# Changing a minibinder against a DUF3263 domain-containing protein

The target is a DUF3263 domain-containing protein from Actinomycetes.

Target sequence: MERDESGADAAAPGDGLTDQDRAVLDIARRAWAGPGAKERAIRERLGISPTRYYQLLNALLDDPRALAHDPVTVNRLRRTRDTHRTHR

Starting minibinder: SMSPEERRKREEAKREIARLLPKLKREITRAVERGEEFDQIVLYYWERFIDEVRRRLPEFSLNELYDIIDEVFEEEGFSMARYYEEAVRKRRAR

Backbone model:
């Protein structure tokens, strides 16, 4: 019987999302005073650049596990993004 | 640790990325003129910008590209948040 789950801080126990994935979605869910405040929060809370944040977010918006985790946020942001993708 | 060839390719990548920045700026300005909010702008135009960078520079990993883009943005004094805020301010002044 082997127990090695104690060493994995990025493990995705039930939903397949890492702690970083959840933190990205949490930032995306929140209302911010403005783009500058959001950018500072990204750097301070996630330790990544806004460049990397938006790439992670866009990938998460296409991930069924992110949809299952926070369907309200993911569906809202999918609609926001899709306004441009379906130019008719 | 970076070889001369790797350094040359990285400098070329920076120039390619810098050439794409004016289009990104124009797209943001036009989106602000249409009344789009920051989240709408960044989710659509950032994805397009990154896709184009990846298409032009397939030899770099994503992590390398993010570092190069961050360097170009710093050298150009560009931030999507700051650029958006300036464009909104200009629209309100009309």
């Amino acid at each position: 019987m082997e127990r090695d789950e104690s060493g994995a801080d990025a493990a995705a126990p039930g939903d397949g999302l890492t702690d970083q994935d959840r933190a990205v979605l949490d930032i995306a869910r929140r209302a911010w005073a403005g783009p500058g405040a959001k950018e500072r929060a990204i750097r301070e809370r996630l330790g990544i650049s806004p460049t990397r944040y938006y790439q992670l977010l866009n990938a998460l918006l296409d991930d069924p596990r992110a949809l299952a985790h926070d369907p309200v946020t993911v569906n809202r942001l999918r609609r926001t993004r899709d306004t441009h993708r379906t130019h008719r | 640790s970076m070889s001369p060839e790797e350094r040359r390719k990285r400098e070329e990548a920076k120039r390619e990325i810098a050439r794409l920045l004016p289009k990104l700026k124009r797209e943001i300005t036009r989106a602000v003129e249409r009344g789009e909010e920051f989240d709408q702008i960044v989710l659509y135009y950032w994805e397009r910008f990154i896709d184009e960078v990846r298409r032009r520079l397939p030899e770099f990993s994503l992590n390398e590209l993010y570092d190069i883009i961050d360097e170009v943005f710093e050298e150009e004094g560009f931030s999507m948040a700051r650029y958006y805020e300036e464009a909104v301010r200009k629209r309100r002044a009309r």

Every binding verdict here rests on a predicted interface, so structures and outcomes alike are computed rather than measured.

## 1. A81M

I only have budget for designs that improve binding. Does A81M qualify?

It doesn't; predicted binding goes down, so the starting design stays. In binder helix 4, A81 rests against target P35 and E39. Methionine keeps both contacts and extends to target K38 and Y54. Touching more residues brings no benefit here, perhaps because a small side chain lets this helix sit closer to the target.

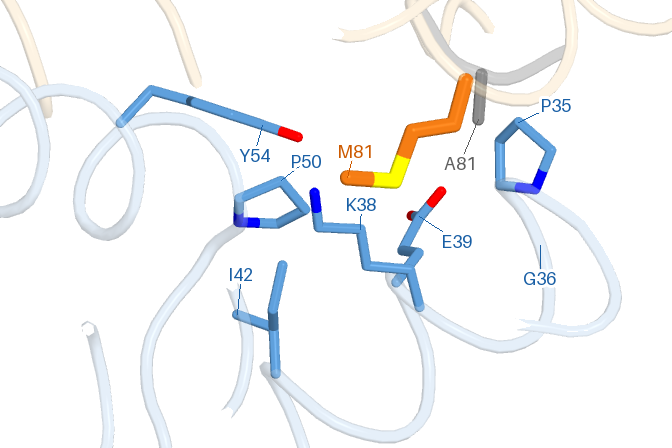
A81M near target P35, K38, E39 and Y54, with the old side chain gray, the new one orange and target residues blue. Each close-up shows one of several predicted models, with close polar atoms joined by dashes; some don't hold up in repeat predictions, and the text doesn't count them.

## 2. F38I

Would you rate F38I as positive, negative or null for affinity?

Negative, by prediction, and the change is dropped. F38, in binder helix 2, lies against target P35, and so does isoleucine. The contacts alone don't explain the loss, though a flat aromatic ring may cover proline better than a branched side chain does.

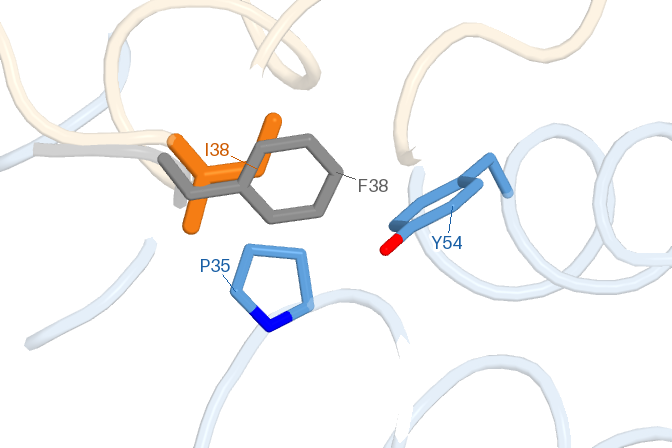
F38I beside target P35 and Y54.

## 3. D39E+D51L

Would the binder bind better or worse after D39E+D51L?

Better, in the prediction, and both helix 2 changes carry forward. Binder D39 forms a salt bridge with target K38. Glutamate, one carbon longer, pairs with target R76 instead and leans against L77 and T80. Binder M80 also gains contact with target Y54. Binder position 51 has no lasting target contact before or after. Glutamate's reach is therefore the more visible explanation, but neither change is tested alone.

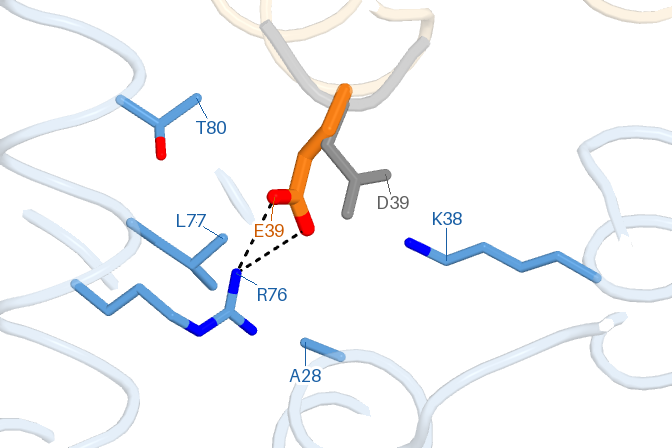
D39E with target K38, R76, L77 and T80.

## 4. Y66L

My budget covers only designs that improve binding. Does Y66L qualify?

It qualifies; predicted binding goes up, making this the best design so far. In the preceding design, Y66 of binder helix 3 touches only target Q55, whereas leucine meets both R52 and Q55. Nearby, binder W46 gains a hydrogen bond to target Q55, binder L62 settles against that same glutamine, and binder N63 forms a backbone hydrogen bond with target R52. The smaller side chain plausibly lets the surrounding surfaces fit together more closely.

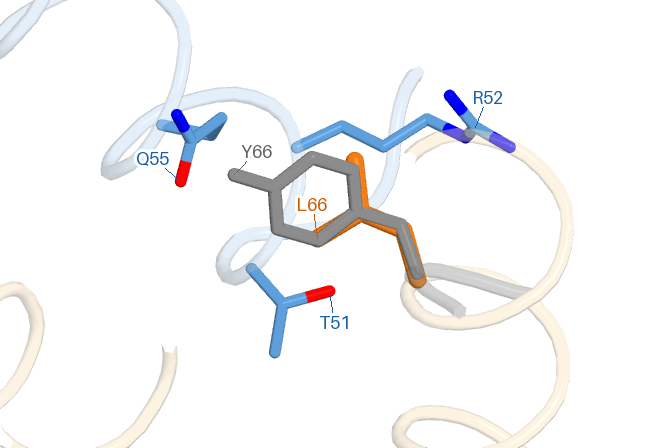
Y66L facing target T51, R52 and Q55.

## 5. Y44A

Is Y44A positive, negative or null for affinity?

Null, most likely: predicted binding matches the best design so far, which keeps Y44. This helix 2 tyrosine lies against target H84 and R85, while alanine retains only H84. The ring and its contact with the arginine seem to contribute little.

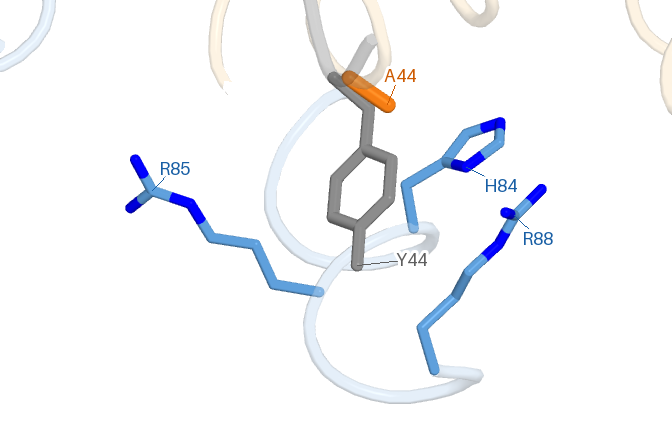
Y44A near target H84, R85 and R88.

## 6. F38Q+L43F

Would binding be better or worse after F38Q+L43F?

Far worse, according to the prediction, and neither helix 2 change is kept. Binder Q38 still touches target P35, but without an aromatic face. Binder L43 nestles among target L57, L77, T80 and R81; phenylalanine loses the last two and reaches N58 and L61 instead. Other contacts rearrange, including loss of the hydrogen bond from binder W46 to target Q55. Extra bulk at 43, polarity at 38, or both could be responsible.

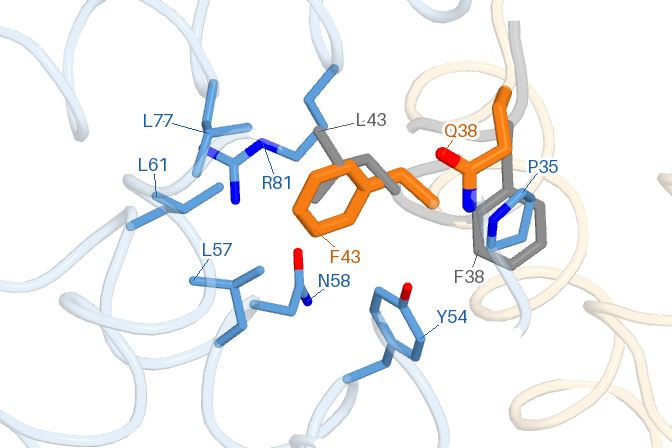
F38Q+L43F with target P35, L57, N58, L61, L77 and R81.

## 7. D70Y

If I can pay only for improved binding, does D70Y qualify?

It doesn't; modelled binding falls, so D70 stays. This helix 3 aspartate hydrogen-bonds to target S49 and T51. Tyrosine lies across target S49, P50 and T51 without making those bonds. New hydrogen bonds appear elsewhere, at binder L66 and S79, but apparently do not compensate. A compact carboxylate seems better suited to this serine and threonine patch.

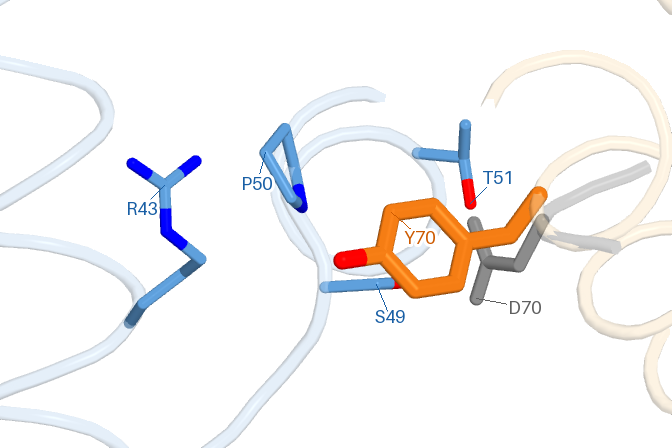
D70Y beside target S49, P50 and T51.

## 8. Y45S

How does Y45S rate for affinity: positive, negative or null?

Null is the prediction, and the change is not adopted. Y45, in binder helix 2, touches target H84, whereas the short serine makes no consistent contact. Like its neighbor at 44, this ring appears dispensable when removed alone.

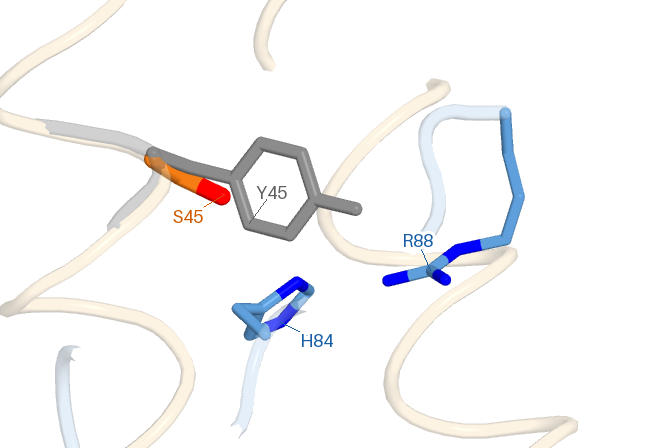
Y45S near target H84 and R88.

## 9. E85V

Would the binder hold on better or worse after E85V?

Neither; binding is expected to be similar, and E85 stays. From binder helix 4, glutamate touches target P35 and hydrogen-bonds to the backbone of G36. Valine keeps only the proline contact, while binder L43 gains a backbone hydrogen bond to target N58. Either the lost bond matters little or the new one offsets it.

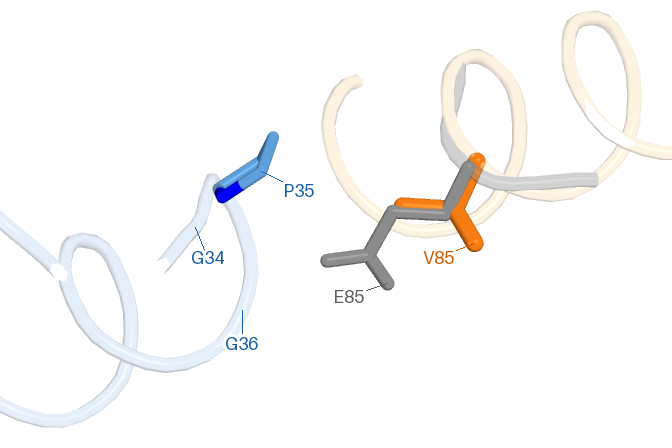
E85V beside target G34, P35 and G36.

## 10. E85T

Does E85T earn a place in a budget reserved for improved binding?

It doesn't; predicted binding is flat, and the change is set aside. Threonine loses the hydrogen bond to target G36 and only grazes P35. Together with the valine result, this suggests that the interface depends little on the binder's glutamate here.

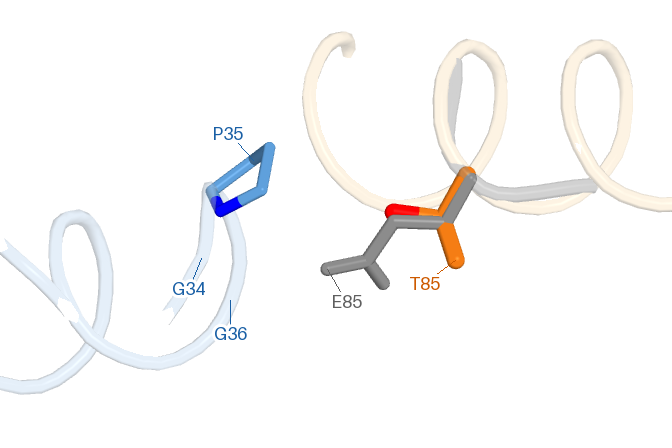
E85T beside target G34, P35 and G36.

## 11. E36Y

Would you call E36Y positive, negative or null for affinity?

Null, as modelled, so E36 remains. This binder loop residue hydrogen-bonds to target H84, whereas tyrosine merely brushes target T86. The salt bridge between binder E47 and target R85 also disappears. Such polar contacts may be worth little because water can satisfy the same groups.

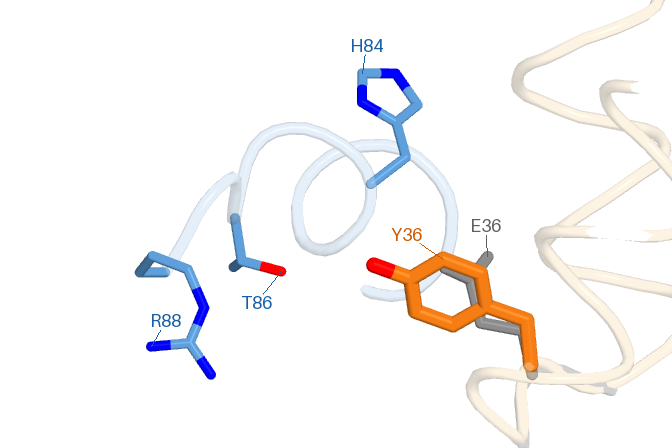
E36Y near target H84, T86 and R88.

## 12. E39M+E85W

Is binding better or worse after E39M+E85W?

Worse, the prediction says, and both are dropped. Methionine at binder position 39 gives up the salt bridge to target R76 and the contact with L77, resting against target K38 instead. Tryptophan at binder position 85 finds no stable partner. Since valine and threonine are tolerated there, the lost salt bridge is a reasonable suspect, although tryptophan's bulk could carry its own cost.

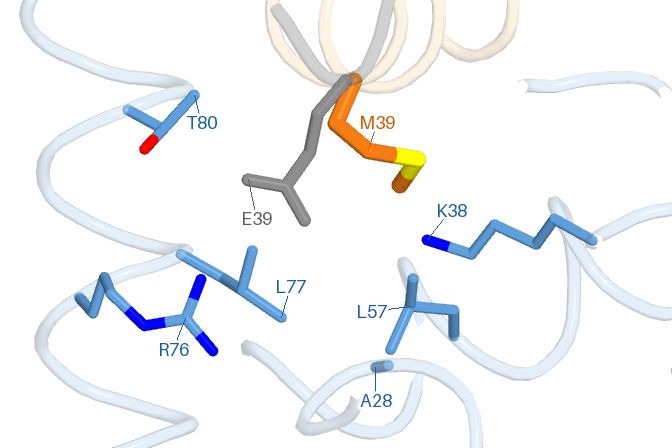
E39M with target K38, R76, L77 and T80.

## 13. W46L

I can afford only designs that bind more tightly. Does W46L qualify?

It qualifies; computed binding goes up, and this becomes the best design so far. In binder helix 2, W46 contacts target T51 and Y54 and hydrogen-bonds to Q55. Leucine keeps only Y54.

Along the same helix, binder E39 now touches target T80, while binder L43 and E47 meet target N58, the former through a backbone hydrogen bond. Binder E47 loses its salt bridge to target R85, and binder F73 and M80 lose contacts too. The tally doesn't explain the gain, but removing the large ring may let helix 2 seat more comfortably.

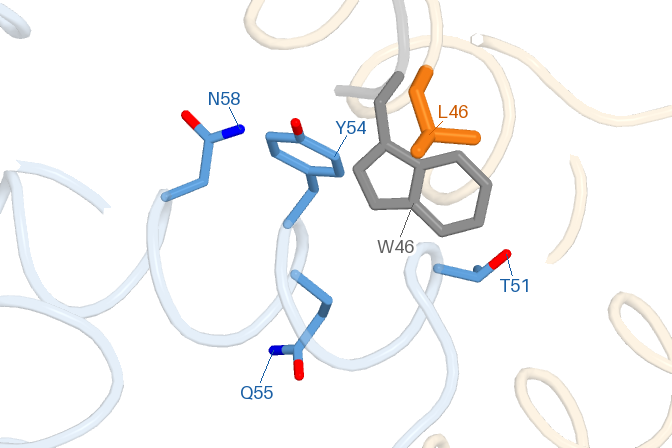
W46L among target T51, Y54, Q55 and N58.

## 14. E36Y+Q40S

Is E36Y+Q40S positive, negative or null for affinity?

Most likely null, going by the prediction, and neither is kept. In the binder loop, Y36 trades glutamate's hydrogen bond to target H84 for packing against T83 and H84. In binder helix 2, S40 gives up glutamine's contact with target T80 and hydrogen-bonds to H84. The histidine thus keeps a polar partner, and the exchanges may balance.

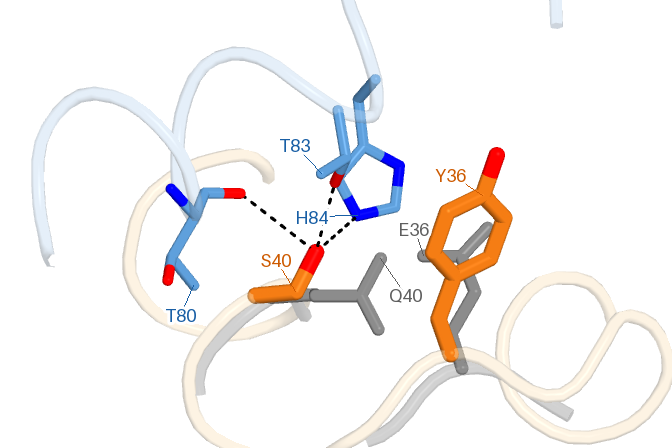
E36Y+Q40S near target T80, T83 and H84.

## 15. E39Y+I50N

Would the binder do better or worse with E39Y+I50N?

Worse, apparently: predicted binding falls, and both helix 2 changes are dropped. Binder Y39 hydrogen-bonds to target K38 and still touches L77, but loses the R76 salt bridge and the T80 contact. Binder position 50 only skims the target either way. Removing the charge at 39 again accompanies a loss, though asparagine, a poor helix former, might also unsettle the binder.

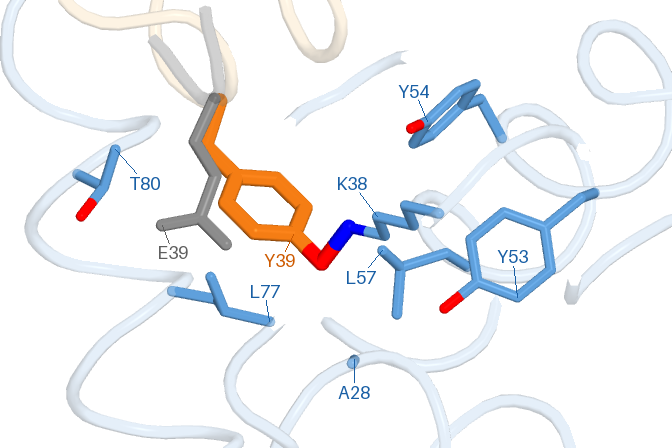
E39Y with target K38, Y54, L77 and T80.

## 16. E47S

With funds only for improved binding, should I include E47S?

No; predicted binding is flat, so E47 stays. In the best design so far, this helix 2 glutamate lies against target N58, which serine scarcely reaches. That side-chain contact appears to add little.

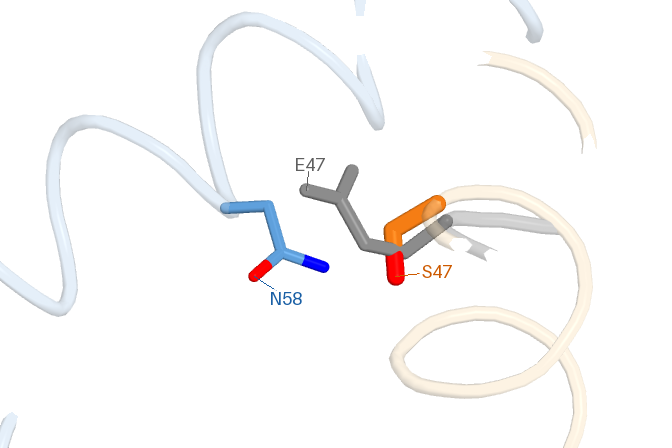
E47S beside target N58.

## 17. R30E+F38Y

How would you rate R30E+F38Y for affinity: positive, negative or null?

Null, by prediction, and the pair is not carried forward. Position 30, in binder helix 1, has no persistent target contact with either charge. Binder Y38 meets target P35 as phenylalanine does, and binder A81 and E85 add contacts nearby. Set beside the isoleucine result, this fits a preference for an aromatic ring at 38, although tyrosine is not tested alone.

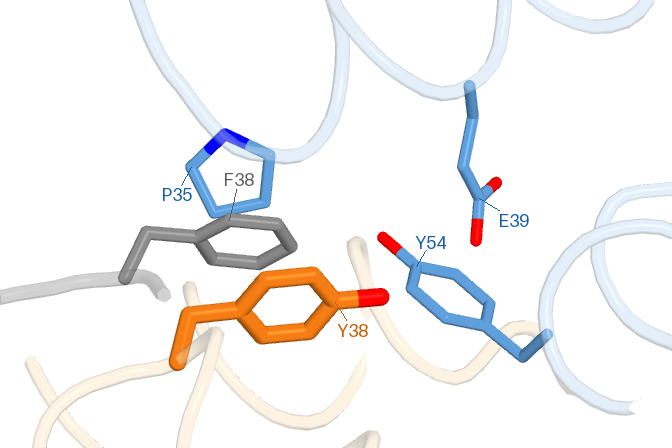
F38Y near target P35, E39 and Y54.

## 18. Y44K+E85L

Would the binder bind better or worse after Y44K+E85L?

Far worse, as computed, and both are dropped. Beforehand, binder Y44 touches target H84 and binder E85 hydrogen-bonds to the backbone of target G36. Afterward, the binder cannot be placed reliably, so contacts offer no explanation. Both positions tolerate other single changes. Lysine might be repelled near target R85, but the leucine or the combination could also be responsible.

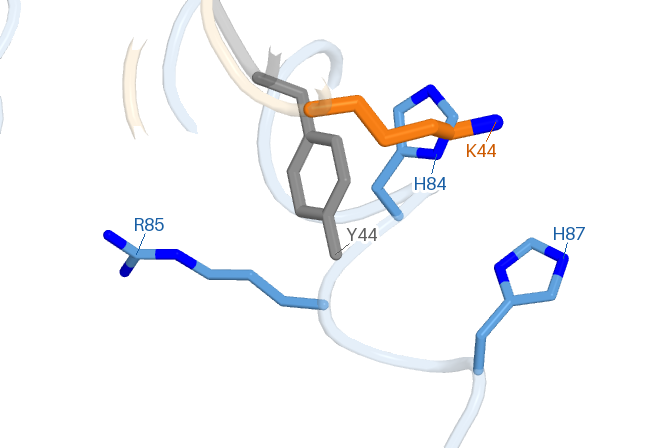
Y44K laid onto the earlier design's pose, near target H84, R85 and H87.

## The resulting design

The best design overall carries D39E+D51L+Y66L+W46L. It is predicted to bind far better than the start, with a confidently modelled interface.

Final sequence: SMSPEERRKREEAKREIARLLPKLKREITRAVERGEEFEQIVLYYLERFILEVRRRLPEFSLNELLDIIDEVFEEEGFSMARYYEEAVRKRRAR

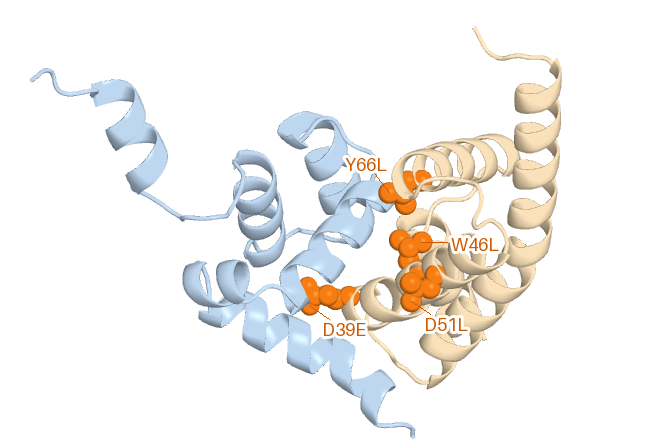
The whole final complex, with the target pale blue, the binder pale orange and side chains that differ from the start as orange spheres.

## What does this target want from a binder?

The predictions favor a snug helix 2 with mostly medium-sized hydrophobic side chains. Binder V42 and L46 meet target Y54, and binder L43 sits among target L57, L77, T80 and R81. They also appear to favor an aromatic ring at binder position 38, against target P35, and glutamate at binder position 39, reaching target R76, though the evidence for glutamate comes only from paired changes.

On helix 3, the preferred residues are leucine at 66, against target R52 and Q55, and aspartate at 70, hydrogen-bonded to target S49 and T51. Binder D67 pairs with target R52, but its importance is untested. On helix 4, a small alanine at 81 is favored beside target P35 and E39.

The main thing to avoid seems to be excess bulk: leucine is predicted to outperform the aromatic residues at binder positions 46 and 66, and the larger side chains tried at 70 and 81 fare worse. Binder positions 36, 44, 45, 47 and 85 each tolerate the single changes tried, without gain. That tolerance does not extend to every substitution or pairing, since the predictions strongly disfavor Y44K+E85L, as they do F38Q+L43F.